Scientist: The target is the bacterial cation tolerance protein CutA: MEDQAIVVLVTAPDMETGREIGRILVEKKLAACANVISPVNSLFTWEGKINDEQEVLLIIKSRLSIFQDRLLPAILELHPYQVPEVLALPVLVGNPAYLEWIAESTAGEL

The starting binder is a nanobody, numbered sequentially along its chain: QVQLVESGGGLVQAGGSLRLSCAASGFDISNQPVHWYRQAPGKEREWVAAIYKSSTTTHYADSVKGRFTISRDNAKNTVYLQMNSLKPEDTAVYYCNVYVDPSPPGTEVYWGQGTQVTVSS

Backbone model:
């Protein structure tokens, strides 16, 4: 299992929810950092109509090796949506010191 | 229709206990995160505790950790807040909330009307 750094994109209904999810993931060492960005306008088709919803976006820094078995289940547990948007993107390259910090911050279970 | 009704508040002496209830109707509270908040006179509303989808994952504000316990009874469609070792600074109106509507991202949040807790010294 490779220690690939990832960025995970998650949308949440409001800043309070986004900050709570981010805090818990960092406390559990499932994320090194979570940015919470607001406002985000989410445009999509649902049940035949265009929806325009205001949300927040989390940018979560973590590791691929813990995504499927630990990070994703934790996000799903905390998230109020039935089918939340959770998308992992690989970090191709980055500042080596920062990448090392991601690995250290998500090592082990505390 | 969708409703949350808080109950169990009252007047209690410092050091005493109360159990608050948040009863849901018009939707199923199981598998939904539920939060308790409180608002004291002249203060901003503050978060107190949360119970998440599994009912075993819970979190508490530092000011109440070790004294308050949140739990859920899915058969009764109700969430509880057991408040022990109450202090005068716990005096507030207590509210629960929940997000309802499983899809799409346009989830709605529902709040109860609140229940008054008064802790005398």

How does it sit?

Colleague: Its CDR2 loop lies against the target's helical residues Glu20, Ile24, Glu77 and Leu78. CDR3 reaches from the target's Pro13 and Asp14, past the loop carrying Pro80 and Tyr81, to Phe44 and Trp46 on a strand. Binder His35 and Tyr37 hydrogen-bond to target Glu20 and Glu16, respectively. All structures and binding outcomes here are computer predictions, not measurements.

Scientist: The first candidate has the binder mutations Pro33→Arg, Ser55→His and Gly106→Asn. Pro33, in CDR1, rests on target Pro80, Ser55 grazes target Glu77, and Gly106 has no steady partner. Good idea or bad for binding?

Colleague: Bad; predicted binding drops, with no reliable pose. A long, charged arginine may fit poorly where two proline rings met, though the other mutations could contribute.

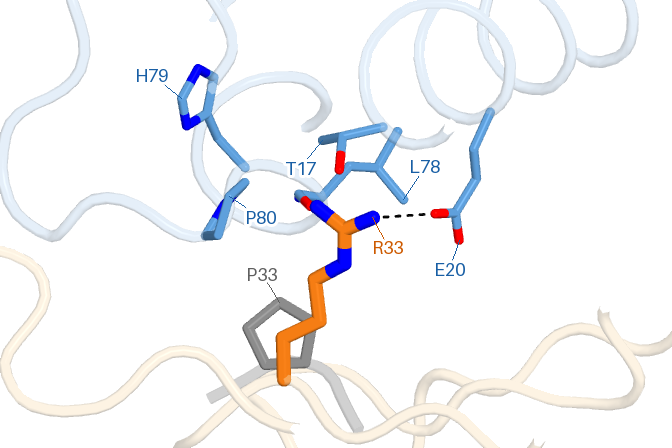
Pro33→Arg near target Glu20 and Pro80, with the old side chain gray, the new one orange and target residues blue. In every panel, a dashed line is a polar contact in that particular model; a bond that most other predictions lack is treated as absent in the text.

Scientist: Next are Tyr52→Ile and Pro102→Gly. Tyr52, in CDR2, hydrogen-bonds to target Glu20 and lies against it, Ile24, Glu77 and Leu78. Pro102, in CDR3, makes no lasting contact. Your estimate?

Colleague: They likely impair binding greatly, and the placement becomes uncertain. Isoleucine may not cover the helical patch as a flat ring does, and glycine may loosen CDR3.

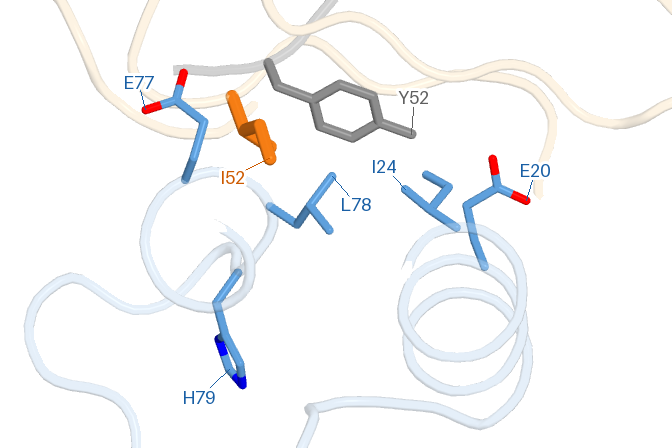
Tyr52→Ile beside target Glu20, Ile24, Glu77 and Leu78.

Scientist: Take Tyr52→Arg, Ser54→Gly and Tyr99→Leu. Ser54 hydrogen-bonds to target Glu77 through both side chain and backbone. Tyr99, in CDR3, packs against target Pro13 and Pro80 and hydrogen-bonds to Asp14 and Thr17. Is the grip weaker or stronger?

Colleague: Far weaker, as modelled, with no trustworthy pose. Both rings and the serine hydroxyl go at once, and an arginine near glutamates apparently cannot compensate.

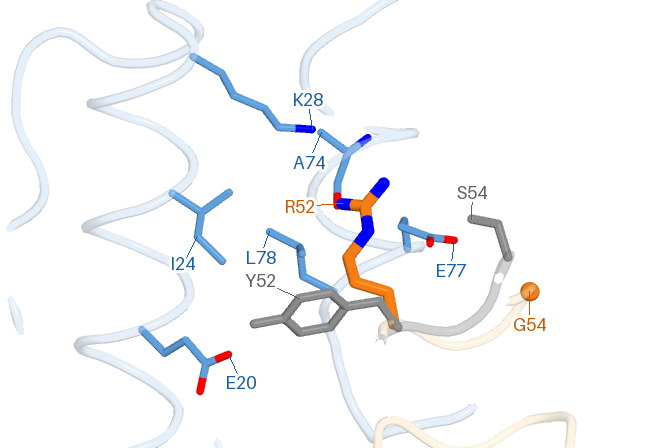
Tyr52→Arg and Ser54→Gly overlaid on the earlier pose, near target Glu20, Ile24 and Glu77.

Scientist: Do Tyr52→Trp, Ser54→Thr and Tyr99→Val, at those same contacts, weaken the interaction?

Colleague: Yes, the predicted interaction weakens sharply, and no clear pose emerges. Tryptophan and threonine might crowd the helices, while valine cannot make Tyr99's side-chain hydrogen bonds.

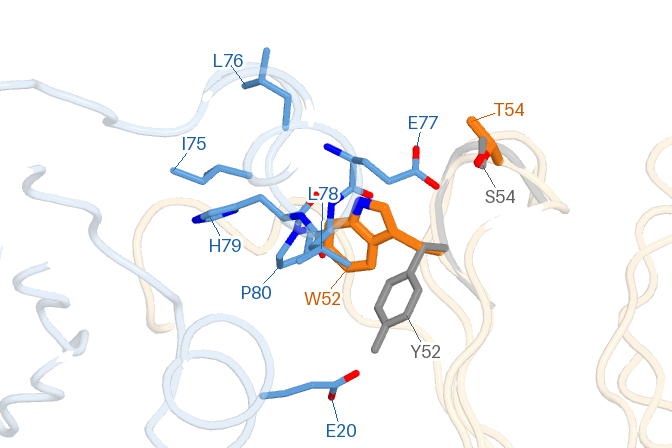
Tyr52→Trp and Ser54→Thr overlaid on the earlier pose, near target Glu20, Glu77 and Leu78.

Scientist: Pro33 and Tyr99 both touch target Pro80. Following Pro33→Arg and Tyr99→Phe, how does the binder compare with the current lead?

Colleague: It is predicted to bind worse, without a dependable pose. Phenylalanine lacks the hydroxyl for target Asp14 and Thr17, but Arg33 also appeared in an earlier setback, so either could be responsible.

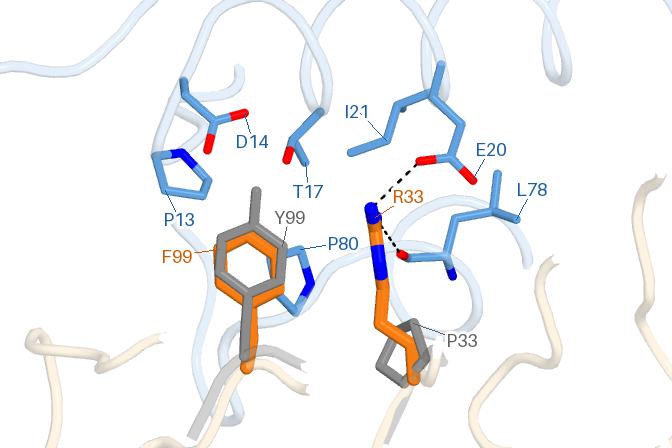
Tyr99→Phe and Pro33→Arg near target Pro13, Asp14, Thr17 and Pro80.

Scientist: Ser54 and Thr57 both hydrogen-bond to target Glu77, which Thr57 and Tyr52 also lean on. Would Tyr52→Phe, Ser54→Asn and Thr57→Lys strengthen the grip?

Colleague: No, the computed grip is much weaker and the pose unresolved. Perhaps the short hydroxyl side chains meet Glu77 in a geometry that longer replacements cannot jointly reproduce.

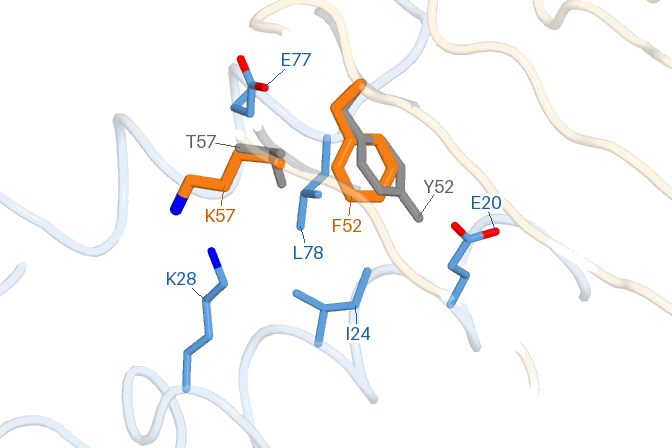
Tyr52→Phe and Thr57→Lys overlaid on the earlier pose, near target Glu20, Lys28 and Glu77.

Scientist: Now Ala50→Ile with Tyr99→Val. Ala50 just brushes target Glu20, while Tyr99 bridges the target's Pro13 and Pro80 loops. Good idea or bad?

Colleague: Bad; expected binding falls steeply, with no convincing pose. Valine probably cannot span that gap, and isoleucine may crowd Glu20.

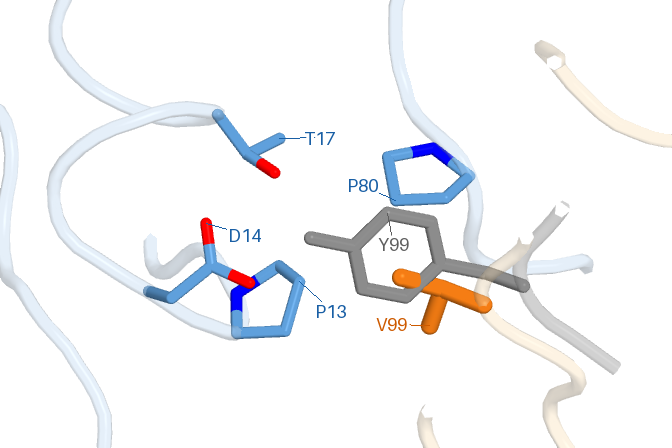
Tyr99→Val near target Pro13, Asp14, Thr17 and Pro80.

Scientist: Estimate the effect of Tyr52→Phe, Ser55→Asp and Asp101→Pro. Tyr52 covers the helical patch and bonds to target Glu20, Ser55 skims target Glu77, and Asp101 has no regular partner.

Colleague: They likely improve binding, and this becomes the current lead. Phe52 keeps the packing without the hydrogen bond, and binder Tyr37 loses its bond to target Glu16. Neither Asp55 nor Pro101 makes steady contact, so the contacts don't explain the gain. Proline may stiffen CDR3 helpfully.

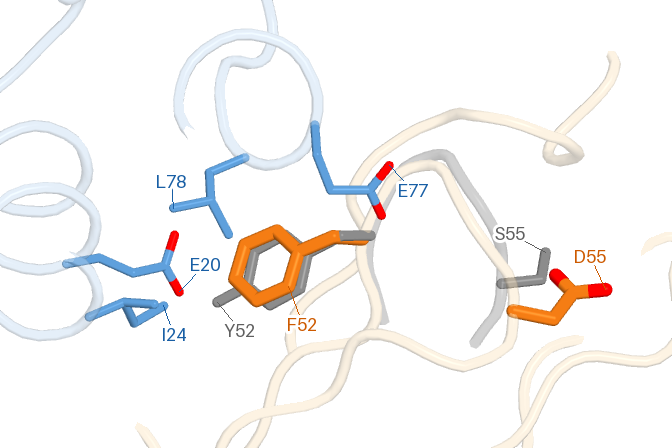
Tyr52→Phe and Ser55→Asp near target Glu20, Ile24, Glu77 and Leu78.

Scientist: In that lead's CDR3, Pro105 rests on target Phe44 and Gly106 hardly reaches target Glu53. Do Pro105→Leu and Gly106→Arg weaken or strengthen the grip?

Colleague: They strengthen the predicted grip, and both carry forward. Leu105 nestles against target Phe44, Trp46 and Val83, while Arg106 forms a salt bridge with Glu53. Binder Pro104 gains backbone hydrogen bonds to target Gln82 and Val83, and packs on the latter. Hydrophobic cover beside a charge pair plausibly suits this surface, though the mutations share the credit.

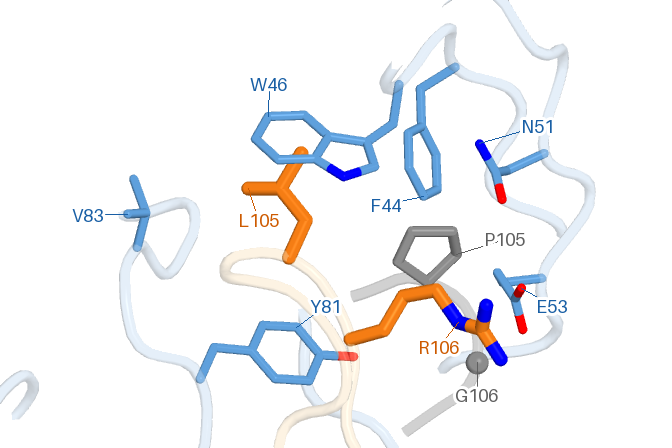
Pro105→Leu and Gly106→Arg near target Phe44, Trp46, Glu53 and Val83, with the old binder overlaid on the new pose.

Scientist: Thr107 sits against target Pro80 and Tyr81. Does Thr107→Ser weaken the interaction?

Colleague: No, the modelled interaction tightens, so Ser107 joins the lead. It keeps that packing and adds a hydrogen bond to Pro80's backbone, although binder Pro104 stops packing on target Val83. The gain belongs to this lone mutation; shedding a methyl group probably lets the hydroxyl settle into place.

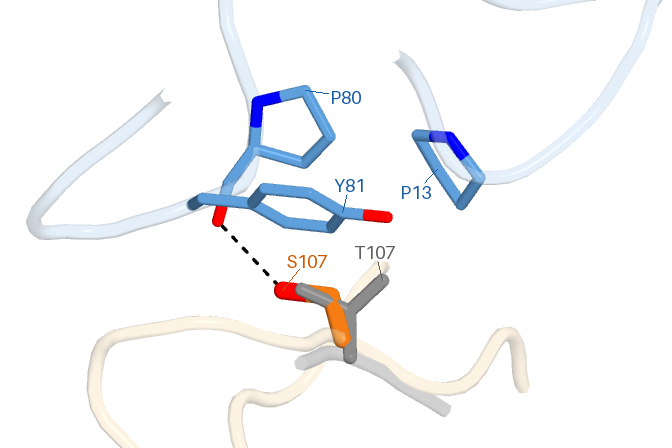
Thr107→Ser beside target Pro13, Pro80 and Tyr81.

Scientist: Phe52 covers the helical patch, and Pro104 lies on target Trp46 with its backbone bonded to Gln82 and Val83. After Phe52→Leu and Pro104→Asn, how does the binder compare?

Colleague: It is predicted to bind far worse and has no settled pose. Leucine offers less flat surface, and losing proline may relax the shape behind those backbone bonds.

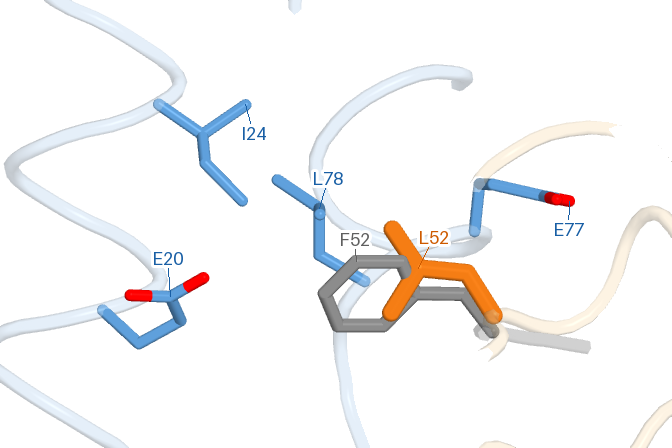
Phe52→Leu beside target Glu20, Ile24, Glu77 and Leu78.

Scientist: Phe52 packs near target Glu20, and Tyr99 still bonds to target Asp14 and Thr17. Would Phe52→Tyr with Tyr99→Asp strengthen the grip?

Colleague: No, the expected grip weakens greatly, leaving the pose in doubt. Tyr52 was accommodated at the start, so suspicion falls on Asp99, which removes a ring and puts negative charge near Asp14.

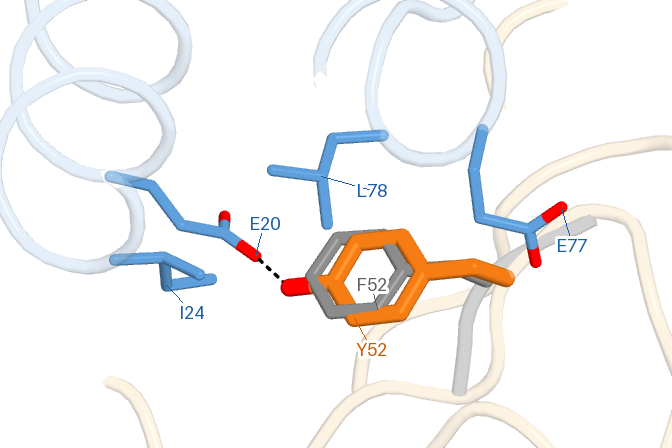
Phe52→Tyr beside target Glu20, Ile24, Glu77 and Leu78.

Scientist: What about Phe52→Tyr on that patch with Leu105→Phe? Leu105 touches target Phe44, Trp46 and Val83. Good idea or bad?

Colleague: Bad; predicted binding drops. Tyr52 regains its bond to target Glu20, and binder Pro104 packs on target Val83 again. But Phe105 keeps only Trp46 and Val83, binder His35 stops packing on target Glu20, and binder His59 loses a hydrogen bond to target Glu27. The bulkier pair may shift the binder's seating.

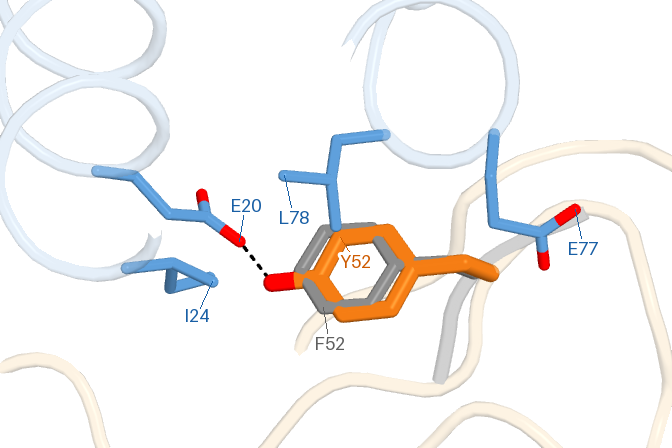
Phe52→Tyr among target Glu20, Ile24, Glu77 and Leu78.

Scientist: Estimate the effect of Ala50→Val, Tyr99→Gly and Arg106→Gly. Ala50 grazes target Glu20, and Tyr99 holds its usual site. Arg106 lies against target Phe44 and Glu53, salt-bridging to Glu55.

Colleague: They likely impair binding severely, and no credible pose remains. The glycines remove large contacting side chains and probably make CDR3 floppier.

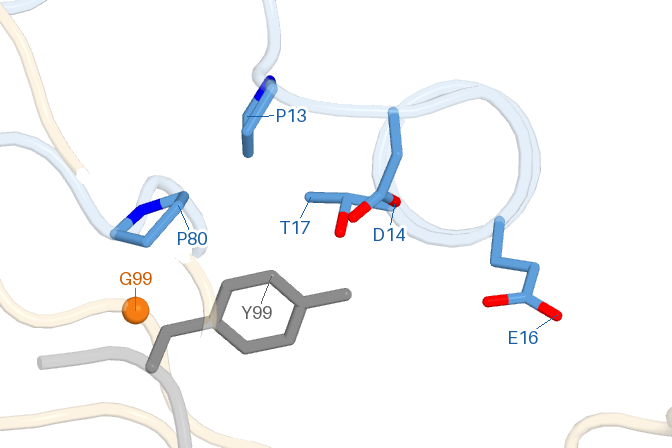
Tyr99→Gly near target Pro13, Asp14, Thr17 and Pro80.

Scientist: Gln32, in CDR1, scarcely meets target Pro80, and Ser103 rests on target Trp46. Do Gln32→Lys and Ser103→Asn weaken or strengthen the grip?

Colleague: They strengthen it in the prediction, giving a new lead. Lys32 has no steady partner, Asn103 stays on Trp46, and binder Arg106 now also packs against target Tyr81. The contacts explain little, though CDR3 may sit more snugly.

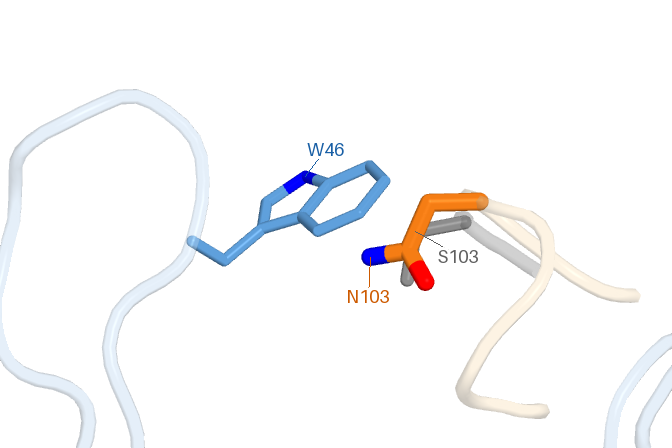
Ser103→Asn beside target Trp46.

Scientist: Thr57 bonds to target Glu77, Tyr99 to target Asp14 and Thr17, and Glu108 has no consistent contact. Do Thr57→Tyr, Tyr99→Trp and Glu108→Pro weaken the interaction?

Colleague: Yes, the computed interaction is far weaker, with no firm placement. Tryptophan is aromatic but lacks tyrosine's hydroxyl and shape, and proline could distort the base of CDR3.

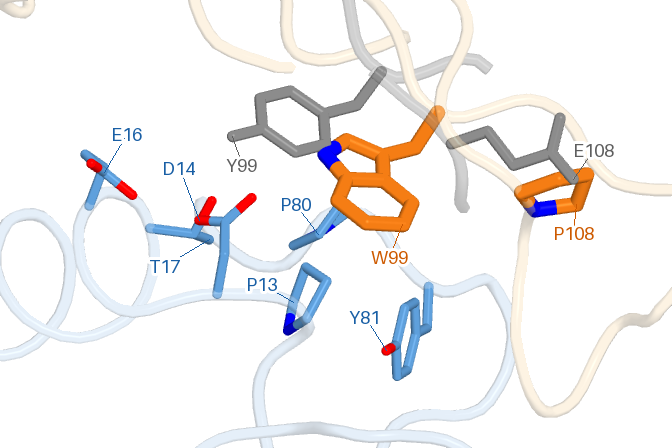
Tyr99→Trp and Glu108→Pro near target Pro13, Asp14, Thr17 and Pro80.

Scientist: Consider Lys53→Val, Pro104→Leu and Arg106→His. Binder Lys53 hydrogen-bonds to the target backbone at Leu76, His79 and Tyr81, while its own backbone bonds to Glu77. Pro104 rests on target Trp46, and Arg106 pairs with target Glu53 and Glu55. How does this candidate compare?

Colleague: It is expected to bind much worse, and its pose is unclear. Lysine's amine probably caps the carbonyls at the end of the target helix, which valine cannot do. Histidine is also shorter than arginine and mostly uncharged, and leucine lacks proline's rigidity.

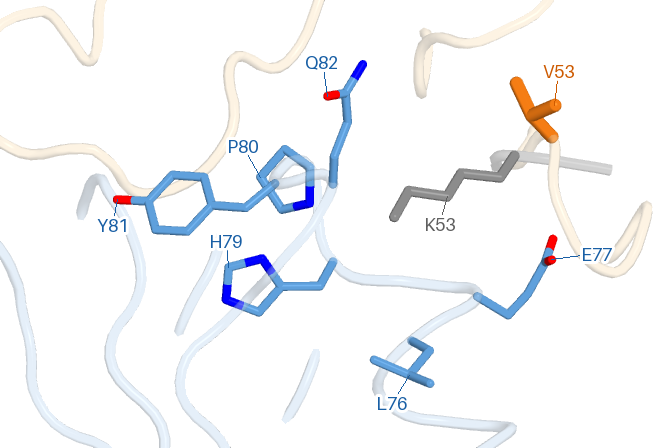
Lys53→Val overlaid on the earlier pose, near target Leu76, Glu77, His79 and Tyr81.

Scientist: Thr57 packs on and bonds to target Glu77, while Pro102 has no stable contact. Would Thr57→Tyr with Pro102→Lys strengthen the grip?

Colleague: No, predicted binding stays roughly where it was, and the lead is unchanged. Tyr57 trades the hydrogen bond for packing on target Lys28, Glu77 and Leu78, and Lys102 salt-bridges to target Glu53. Binder Lys53 loses its backbone-to-backbone bond with Glu77. Gains and losses seem to cancel, which also suggests Tyr57 was not the main problem alongside Trp99 and Pro108.

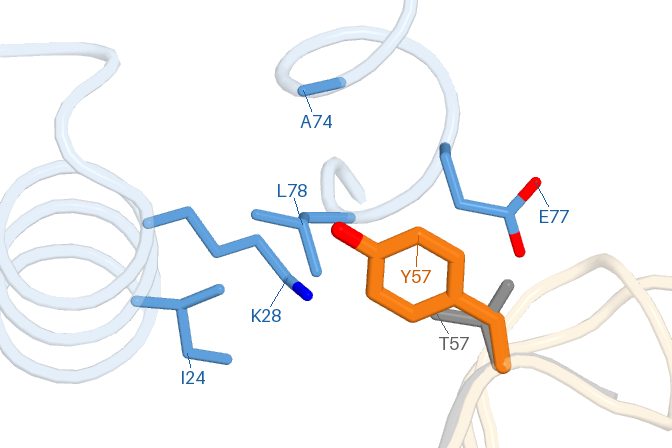
Thr57→Tyr near target Lys28, Glu77 and Leu78.

Scientist: Binder Lys53 grips the target backbone around His79, and Arg106 pairs with target Glu53 and Glu55. Lys53→Pro with Arg106→Asn: good idea or bad?

Colleague: Bad; modelled binding plunges, and no pose can be trusted. Both positive charges disappear, and proline has no backbone NH to donate, so the CDR2 and CDR3 contacts may suffer together.

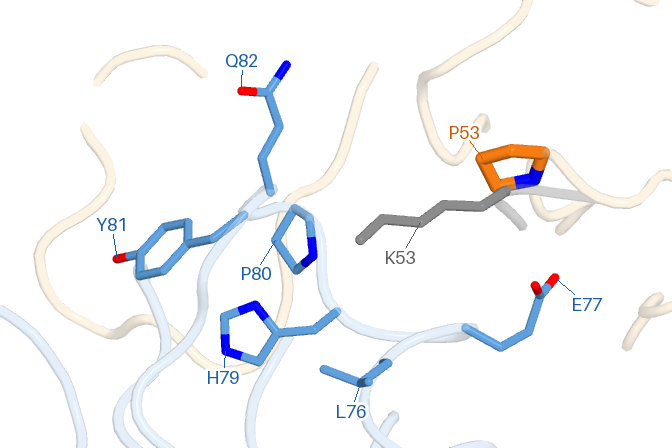
Lys53→Pro overlaid on the earlier pose, near target Leu76, Glu77, His79 and Tyr81.

Scientist: Which design comes out best?

Colleague: The one carrying Gln32→Lys, Tyr52→Phe, Ser55→Asp, Asp101→Pro, Ser103→Asn, Pro105→Leu, Gly106→Arg and Thr107→Ser. It is predicted to bind far better than the start, with a confidently modelled interface: QVQLVESGGGLVQAGGSLRLSCAASGFDISNKPVHWYRQAPGKEREWVAAIFKSDTTTHYADSVKGRFTISRDNAKNTVYLQMNSLKPEDTAVYYCNVYVPPNPLRSEVYWGQGTQVTVSS

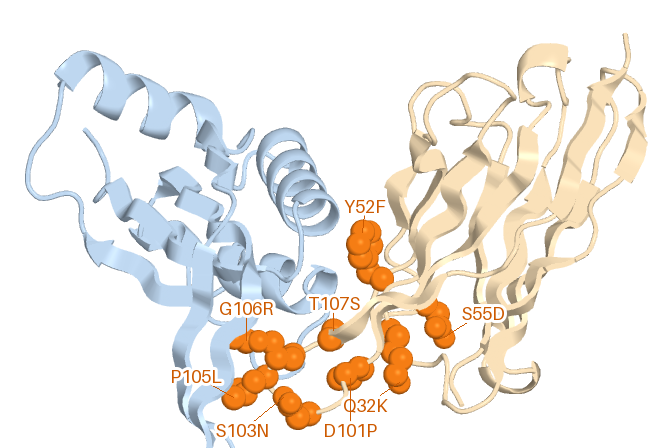
The whole final complex, with the target pale blue, the binder pale orange and side chains that differ from the start as orange spheres.

Scientist: So what does this target want from a binder?

Colleague: Along the helices, the predictions favor a phenyl ring at binder position 52 over target Ile24 and Leu78, with no need for a hydroxyl. They favor Lys53 reaching the target backbone, and Ser54 bonding to target Glu77. Thr57 does likewise, though tyrosine appears tolerable there. Binder His35 and His59 add hydrogen bonds to target Glu20 and Glu27.

In CDR3, they favor Tyr99, with its ring against target Pro13 and Pro80 and its hydroxyl toward Asp14 and Thr17. They also favor a rigid Pro104 and a hydrophobic Leu105 by target Trp46 and Val83, a long positive Arg106 for target Glu53 and Glu55, and a small Ser107 bonding to the backbone of target Pro80.

They disfavor replacing binder Tyr99, Lys53, Ser54 or Pro104, removing the ring at 52 or the charge at 106, enlarging Ala50, and putting arginine at 33. Each of those mutations comes with others, so these cautions are inferences, best supported for Tyr99, where every candidate replacing it is predicted to bind worse.